The target is a cyclic-phosphate processing receiver domain-containing protein from Acidobacteriota, possibly a single domain of the full protein. The site is a largely hydrophobic, mostly helical surface, and the binder is a 71-residue minibinder.

Target sequence: MTERILIVEDDEGRCNWFRAQLLNYELDITCDVTEAICWLKERDYRVIFLDHDLVTEQYEATDFDDERTGYAVAQWLAAHPEYQREAEIVIHSLNYPGAERMLRVLQESGRQARHIPFTTLMMDPPL

Starting design: RKIPYRFDRLTPEQQAVVERLAERELARFGDDGDPDGDLYVYANPEPVFIMYHSPRKDPMAQFDLEEELAQ

One helical stretch of the target supplies G13, R14, N16, W17 and A20, and another supplies F118, T119, M122 and M123, with loop residues L94 and P125 alongside. The binder meets them mainly through its strands, using K2, Y40, Y42, F49, M51, H53 and M60, while its loop residue D58 forms a salt bridge with target R14. All structures here are predicted, and every effect on binding is read from those models, with nothing measured. Each step makes substitutions in the binder and is compared with the reference, the best design up to that point.

Step 1 is F49W, and predicted binding is much weaker. In the starting design F49, on the third strand, lies against target N16, W17 and A20. With tryptophan there, the complex has no reliable pose. The indole is larger than a phenyl ring and may not sit as well against this helix.

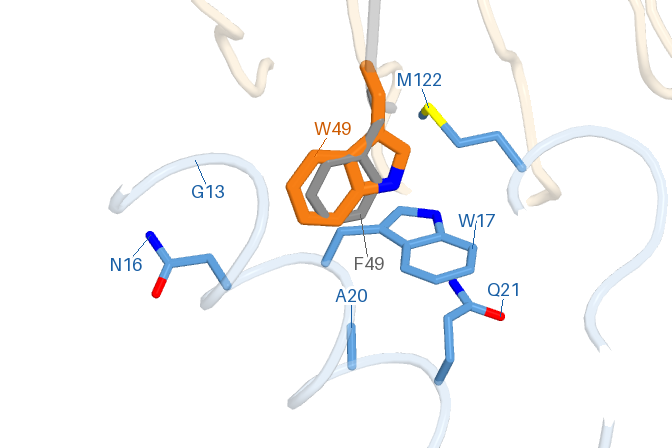
F49W near target N16, W17 and A20, with the old side chain in gray, the new one in orange and target residues in blue. Each close-up shows one of several predicted models, with close polar atoms joined by dashes; the text counts only contacts that most of the models share.

Step 2, P55R+M60F+Q62E, underperforms badly in silico. Binder P55 is a loop residue with no lasting target contact. On the fourth strand, M60 nestles among target G13, R14, W17, F118 and M122, and Q62 grazes target N16. The variant cannot be placed with confidence, and this step alone does not show which substitution is responsible.

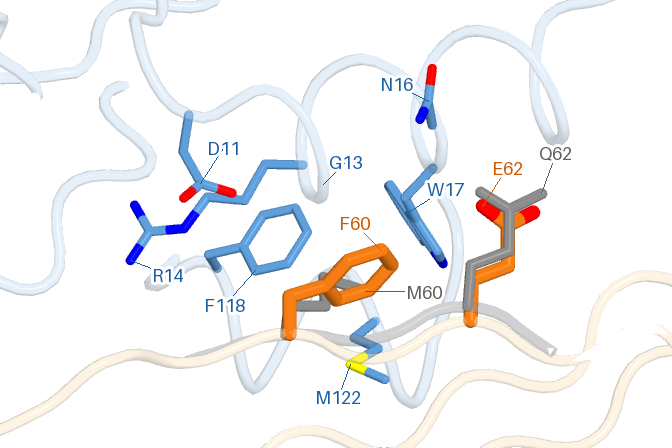
M60F and Q62E laid onto the earlier design's pose, near target G13, R14, N16, W17, F118 and M122.

Step 3 takes M60F alone, and predicted binding is again far weaker. Binder M60 reaches both helical stretches of the site, and the phenylalanine variant yields no dependable complex. A flexible methionine can probably bend around target W17 and F118 where a rigid ring cannot. This substitution could by itself account for step 2.

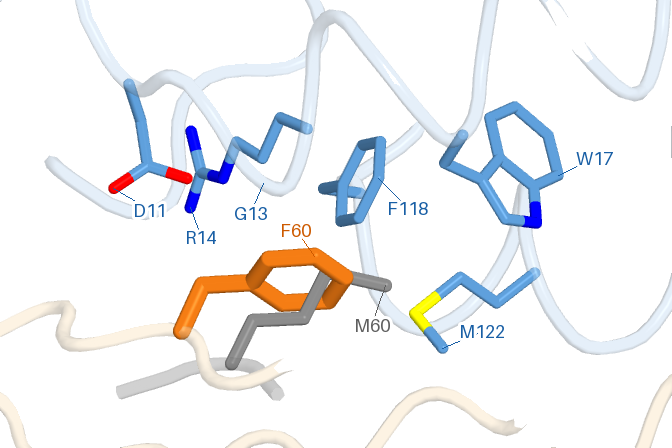
M60F with target G13, R14, W17, F118 and M122.

Step 4, M51F, also falls far below the reference in silico. M51 sits on the binder's third strand and rests on target F118, T119 and M122. No convincing pose survives the change. Both side chains are hydrophobic, so the likely difficulty is the width and stiffness of the ring.

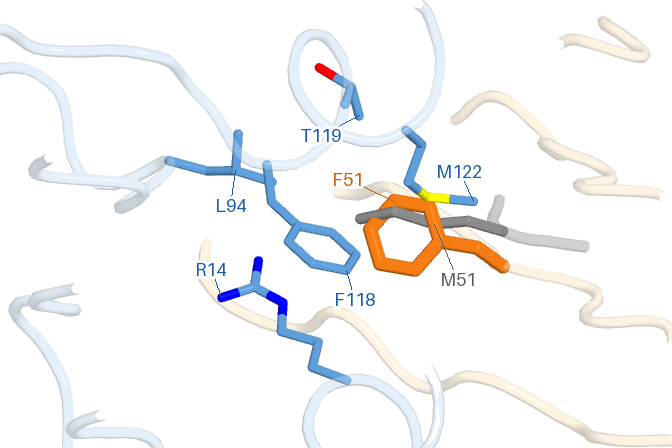
M51F beside target L94, F118, T119 and M122.

In step 5, R6K gives much weaker predicted binding. R6, on the binder's first strand, has no steady contact with the target, and lysine keeps its positive charge, yet the placement of the binder becomes uncertain. The contacts do not explain this.

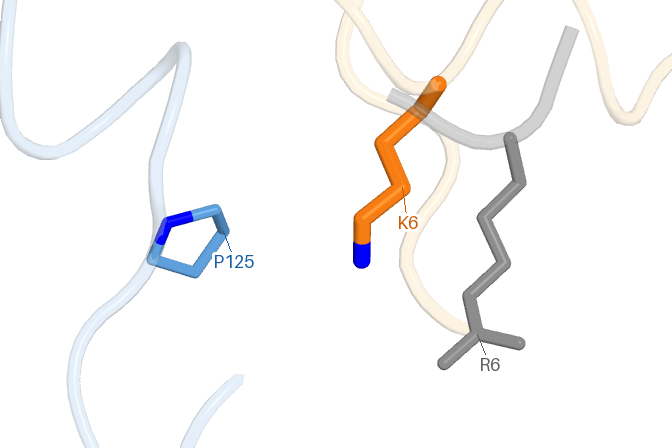
R6K laid onto the earlier design's pose, near target P125.

Step 6, Y5F+R6K+Y42A, outperforms the starting design in silico and becomes the reference. Binder position 5 skims target M123 both before and after, and K6 now brushes target M123 and P125. The biggest change is on the second strand. Y42 hydrogen-bonds to target Q21 and leans on Q21, M122 and P125, whereas A42 makes only glancing contact with M122 and M123.

The design thus improves while giving up contacts. Removing the bulky tyrosine may let the sheet settle differently, and in the new reference binder Q62 hydrogen-bonds to target N16. No single substitution can take the credit, but the effect of R6K evidently depends on its surroundings.

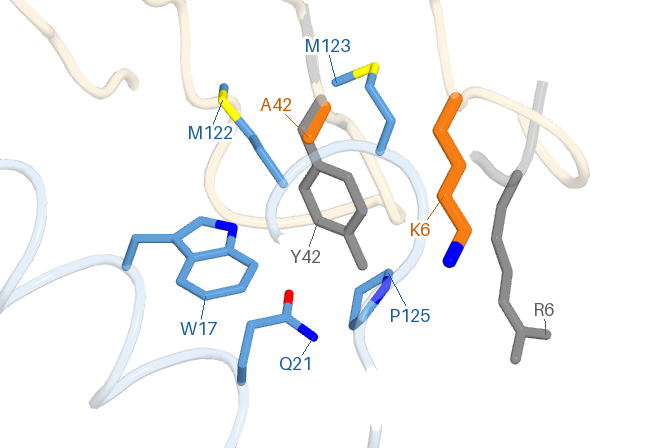
Y42A and R6K with target Q21, M122, M123 and P125.

Step 7 is V41H+F49Y+Q62F, for which predicted binding drops sharply. In the reference, binder V41 on the second strand just reaches target M123, F49 covers target N16, W17 and A20, and Q62 holds its hydrogen bond. The variant has no trustworthy pose. It adds polar groups at two hydrophobic positions and removes a hydrogen-bonding amide, any of which could contribute.

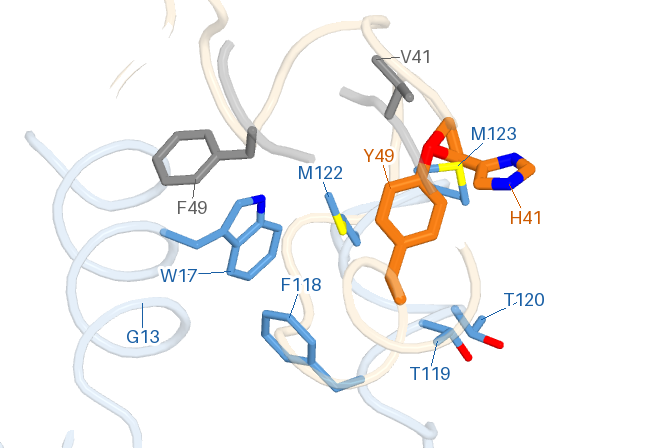
F49Y and V41H laid onto the earlier design's pose, near target W17, F118, M122 and M123.

Step 8 isolates Q62E, which underperforms by a wide margin in silico. The binder's glutamine hydrogen-bonds to target N16, and with glutamate the complex is no longer confidently modelled. The two side chains are nearly the same shape, but glutamate is charged and cannot donate a hydrogen bond. That suggests a neutral amide is the better partner for this asparagine.

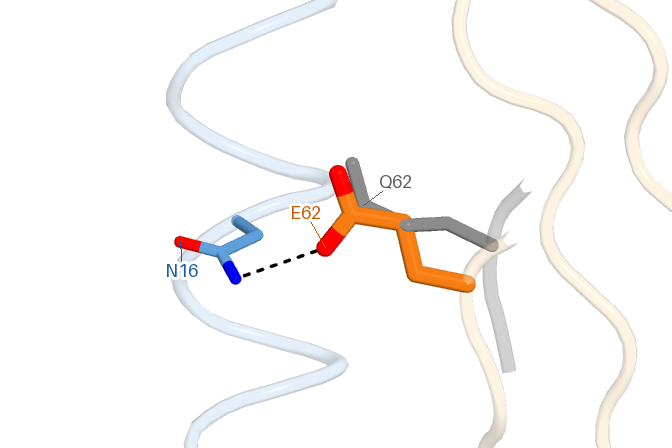
Q62E next to target N16.

With P55R in step 9, predicted binding is stronger, and the variant becomes the reference. Neither proline nor arginine makes a steady target contact from this binder loop, and elsewhere binder M51 loses its contact with target T119. The contacts therefore do not account for the gain. A freer loop backbone or added positive charge near an acidic target might help, though both are conjecture. The same substitution was part of step 2, where M60F may have masked any benefit.

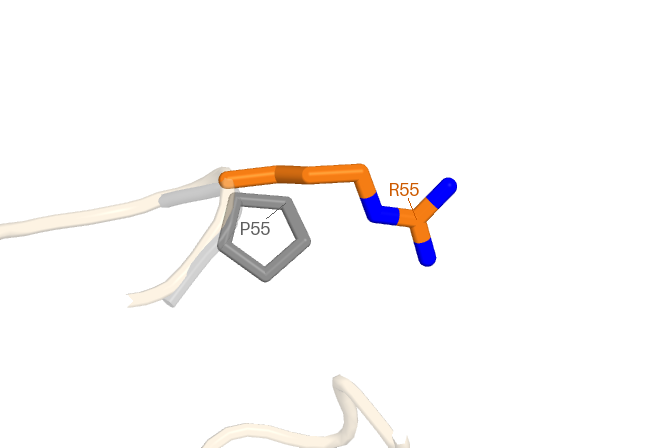
P55R, with no target residue close enough to be drawn.

Step 10, M51F+D58E+M60F, is far weaker in predicted binding. It replaces binder M51, now resting on target F118 and M122, along with its neighbour M60, and lengthens the acidic side chain that pairs with target R14. No reliable pose emerges. Each phenylalanine was already damaging alone, so little can be inferred about D58E.

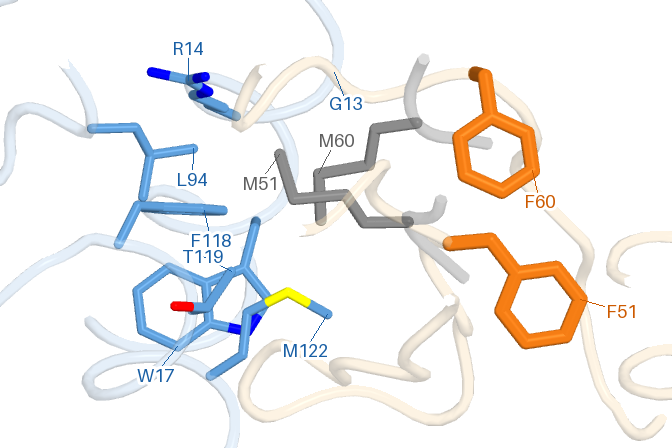
M60F and M51F laid onto the earlier design's pose, among target R14, W17, F118, T119 and M122.

In step 11, F49L underperforms heavily in silico. Leucine keeps this binder position hydrophobic, but the packing against target N16, W17 and A20 gives way to an uncertain complex. With both a larger and a smaller side chain faring poorly, the phenyl ring appears to match this patch in size and flatness.

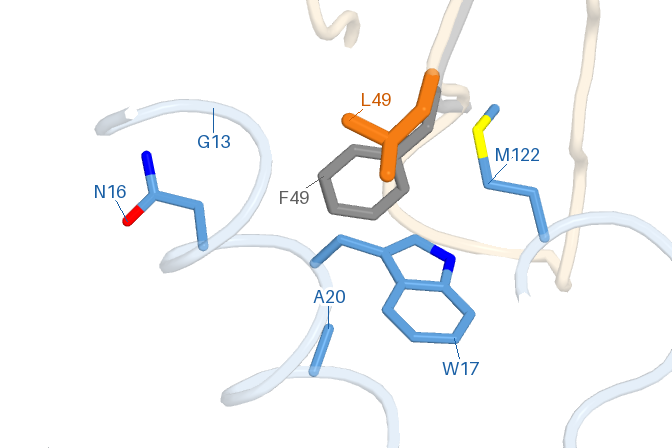
F49L facing target N16, W17 and A20.

Step 12 is D58E+M60F, and predicted binding is once more much weaker. The reference has the salt bridge from binder D58 to target R14 and the broad packing of M60, while the variant has no settled pose. Keeping M51 is not enough to recover from the loss seen in step 10. Because M60F is still present, the effect of glutamate at 58 stays unresolved.

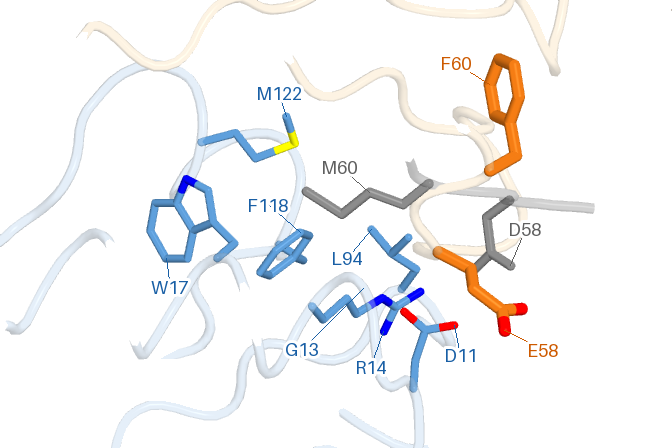
M60F and D58E laid onto the earlier design's pose, near target R14, W17, L94, F118 and M122.

Step 13 repeats M51F on the current reference, and it underperforms severely in silico. The methionine's contacts with target F118 and M122 again give way to a complex that cannot be confidently placed. Seeing this in two binder backgrounds strengthens the inference that the position needs a slim, flexible side chain.

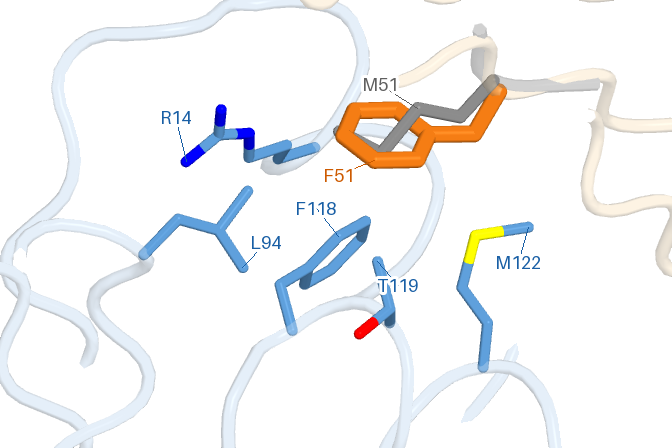
M51F against target F118, T119 and M122.

Step 14, P4R+A27E, makes predicted binding much stronger, and both substitutions enter the reference. P4, on the binder's first strand, lies against target M123, which R4 touches only lightly. Position 27, in the binder's first helix, has no steady target contact as either alanine or glutamate. Elsewhere, binder M51 regains its packing on target T119.

These small shifts hardly explain so large a gain. Proline lacks the backbone NH that strands use for pairing, so replacing it may steady the sheet, but the two substitutions are not tested separately.

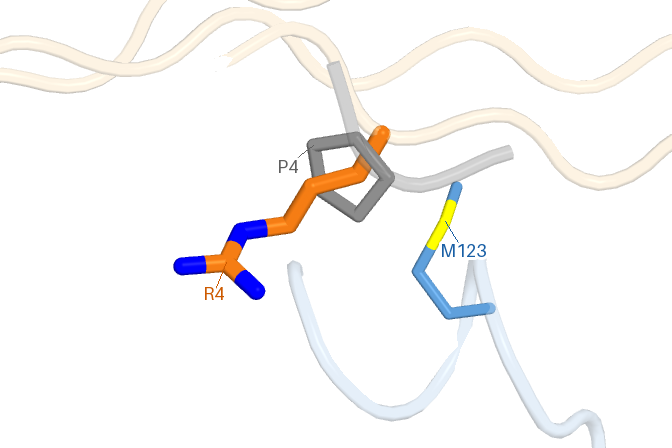
P4R beside target M123.

Step 15, M51F+M60F+Q62E, gives far weaker predicted binding. It alters both binder methionines, which meet at target F118 and M122, and the glutamine bonded to target N16. The variant has no credible pose. Each substitution was costly alone, and the improved reference does not absorb them together.

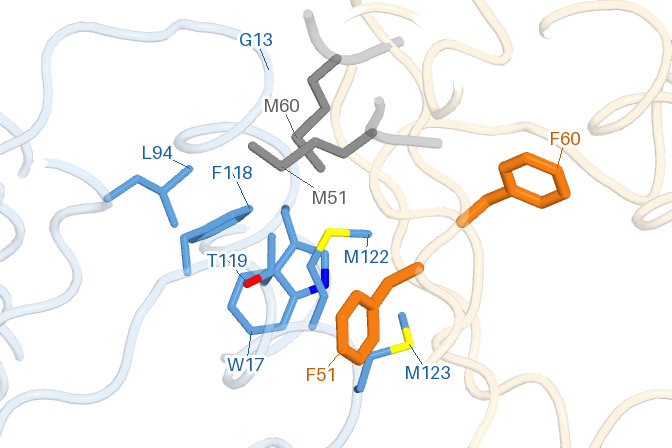
M60F and M51F laid onto the earlier design's pose, with target W17, F118, T119 and M122.

Step 16 returns to F49W, which underperforms the reference in silico, though less drastically than in step 1. This time the pose holds, and binder W49 lies on target N16, W17 and A20 just as phenylalanine does. However, the hydrogen bond from binder Q62 to target N16 is lost. The larger ring may disturb that neighbouring pair while keeping its own contacts. F49 is retained.

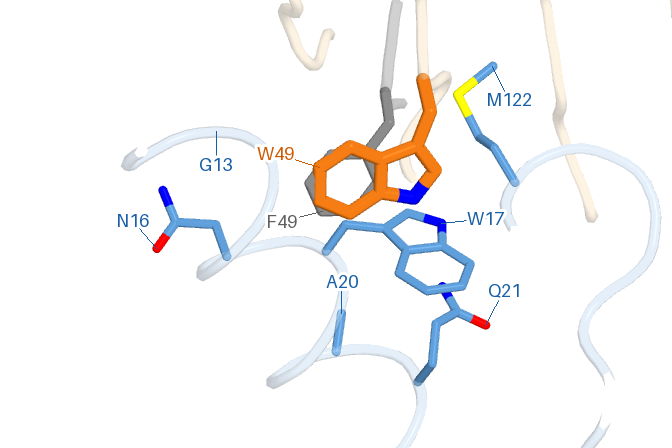
F49W alongside target N16, W17 and A20.

The best design overall is the one from step 14, carrying P4R+Y5F+R6K+A27E+Y42A+P55R. Its predicted binding is much stronger than that of the starting design, and its interface is modelled with confidence.

Final design: RKIRFKFDRLTPEQQAVVERLAERELERFGDDGDPDGDLYVAANPEPVFIMYHSRRKDPMAQFDLEEELAQ

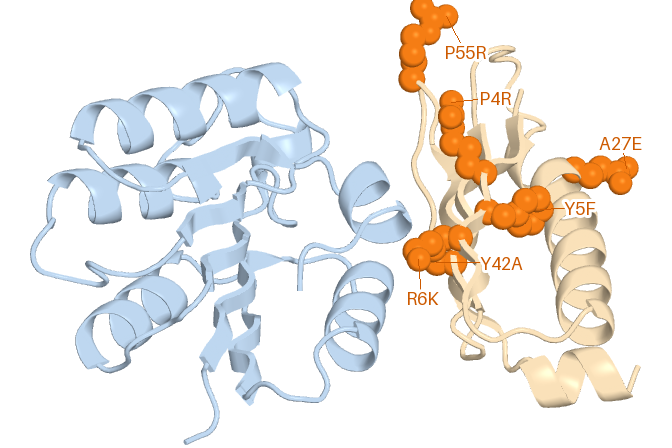
The whole final complex, with the target in pale blue, the binder in pale orange and the side chains that differ from the start as orange spheres.

For this target, the predictions favor a sheet that presents closely fitted hydrophobic side chains to the helices. The binder does best with flexible methionines at 51, against target F118, T119 and M122, and at 60, against target G13, R14, W17, F118 and M122. Phenylalanine suits binder position 49, over target N16, W17 and A20, and a neutral glutamine at 62 pairs with target N16.

Around this core, binder Y40 covers target T119, M122 and M123, binder H53 meets target L94 and T119, and binder K6 rests on target M123. Binder D58 forms the salt bridge with target R14 and also touches L94. These contacts belong to the best model, but Y40 and H53 are never varied, D58 is never varied alone, and K6 appears in an improvement only with other substitutions.

The predictions argue against phenylalanine at binder positions 51 and 60, tryptophan or leucine at 49, and glutamate at 62. The modelled gains come from the rim of the interface and beyond it: arginine at 55, the combination Y5F+R6K+Y42A, and the pair P4R+A27E. What they favor is keeping the central side chains and adjusting the binder around them, even where that gives up a peripheral contact.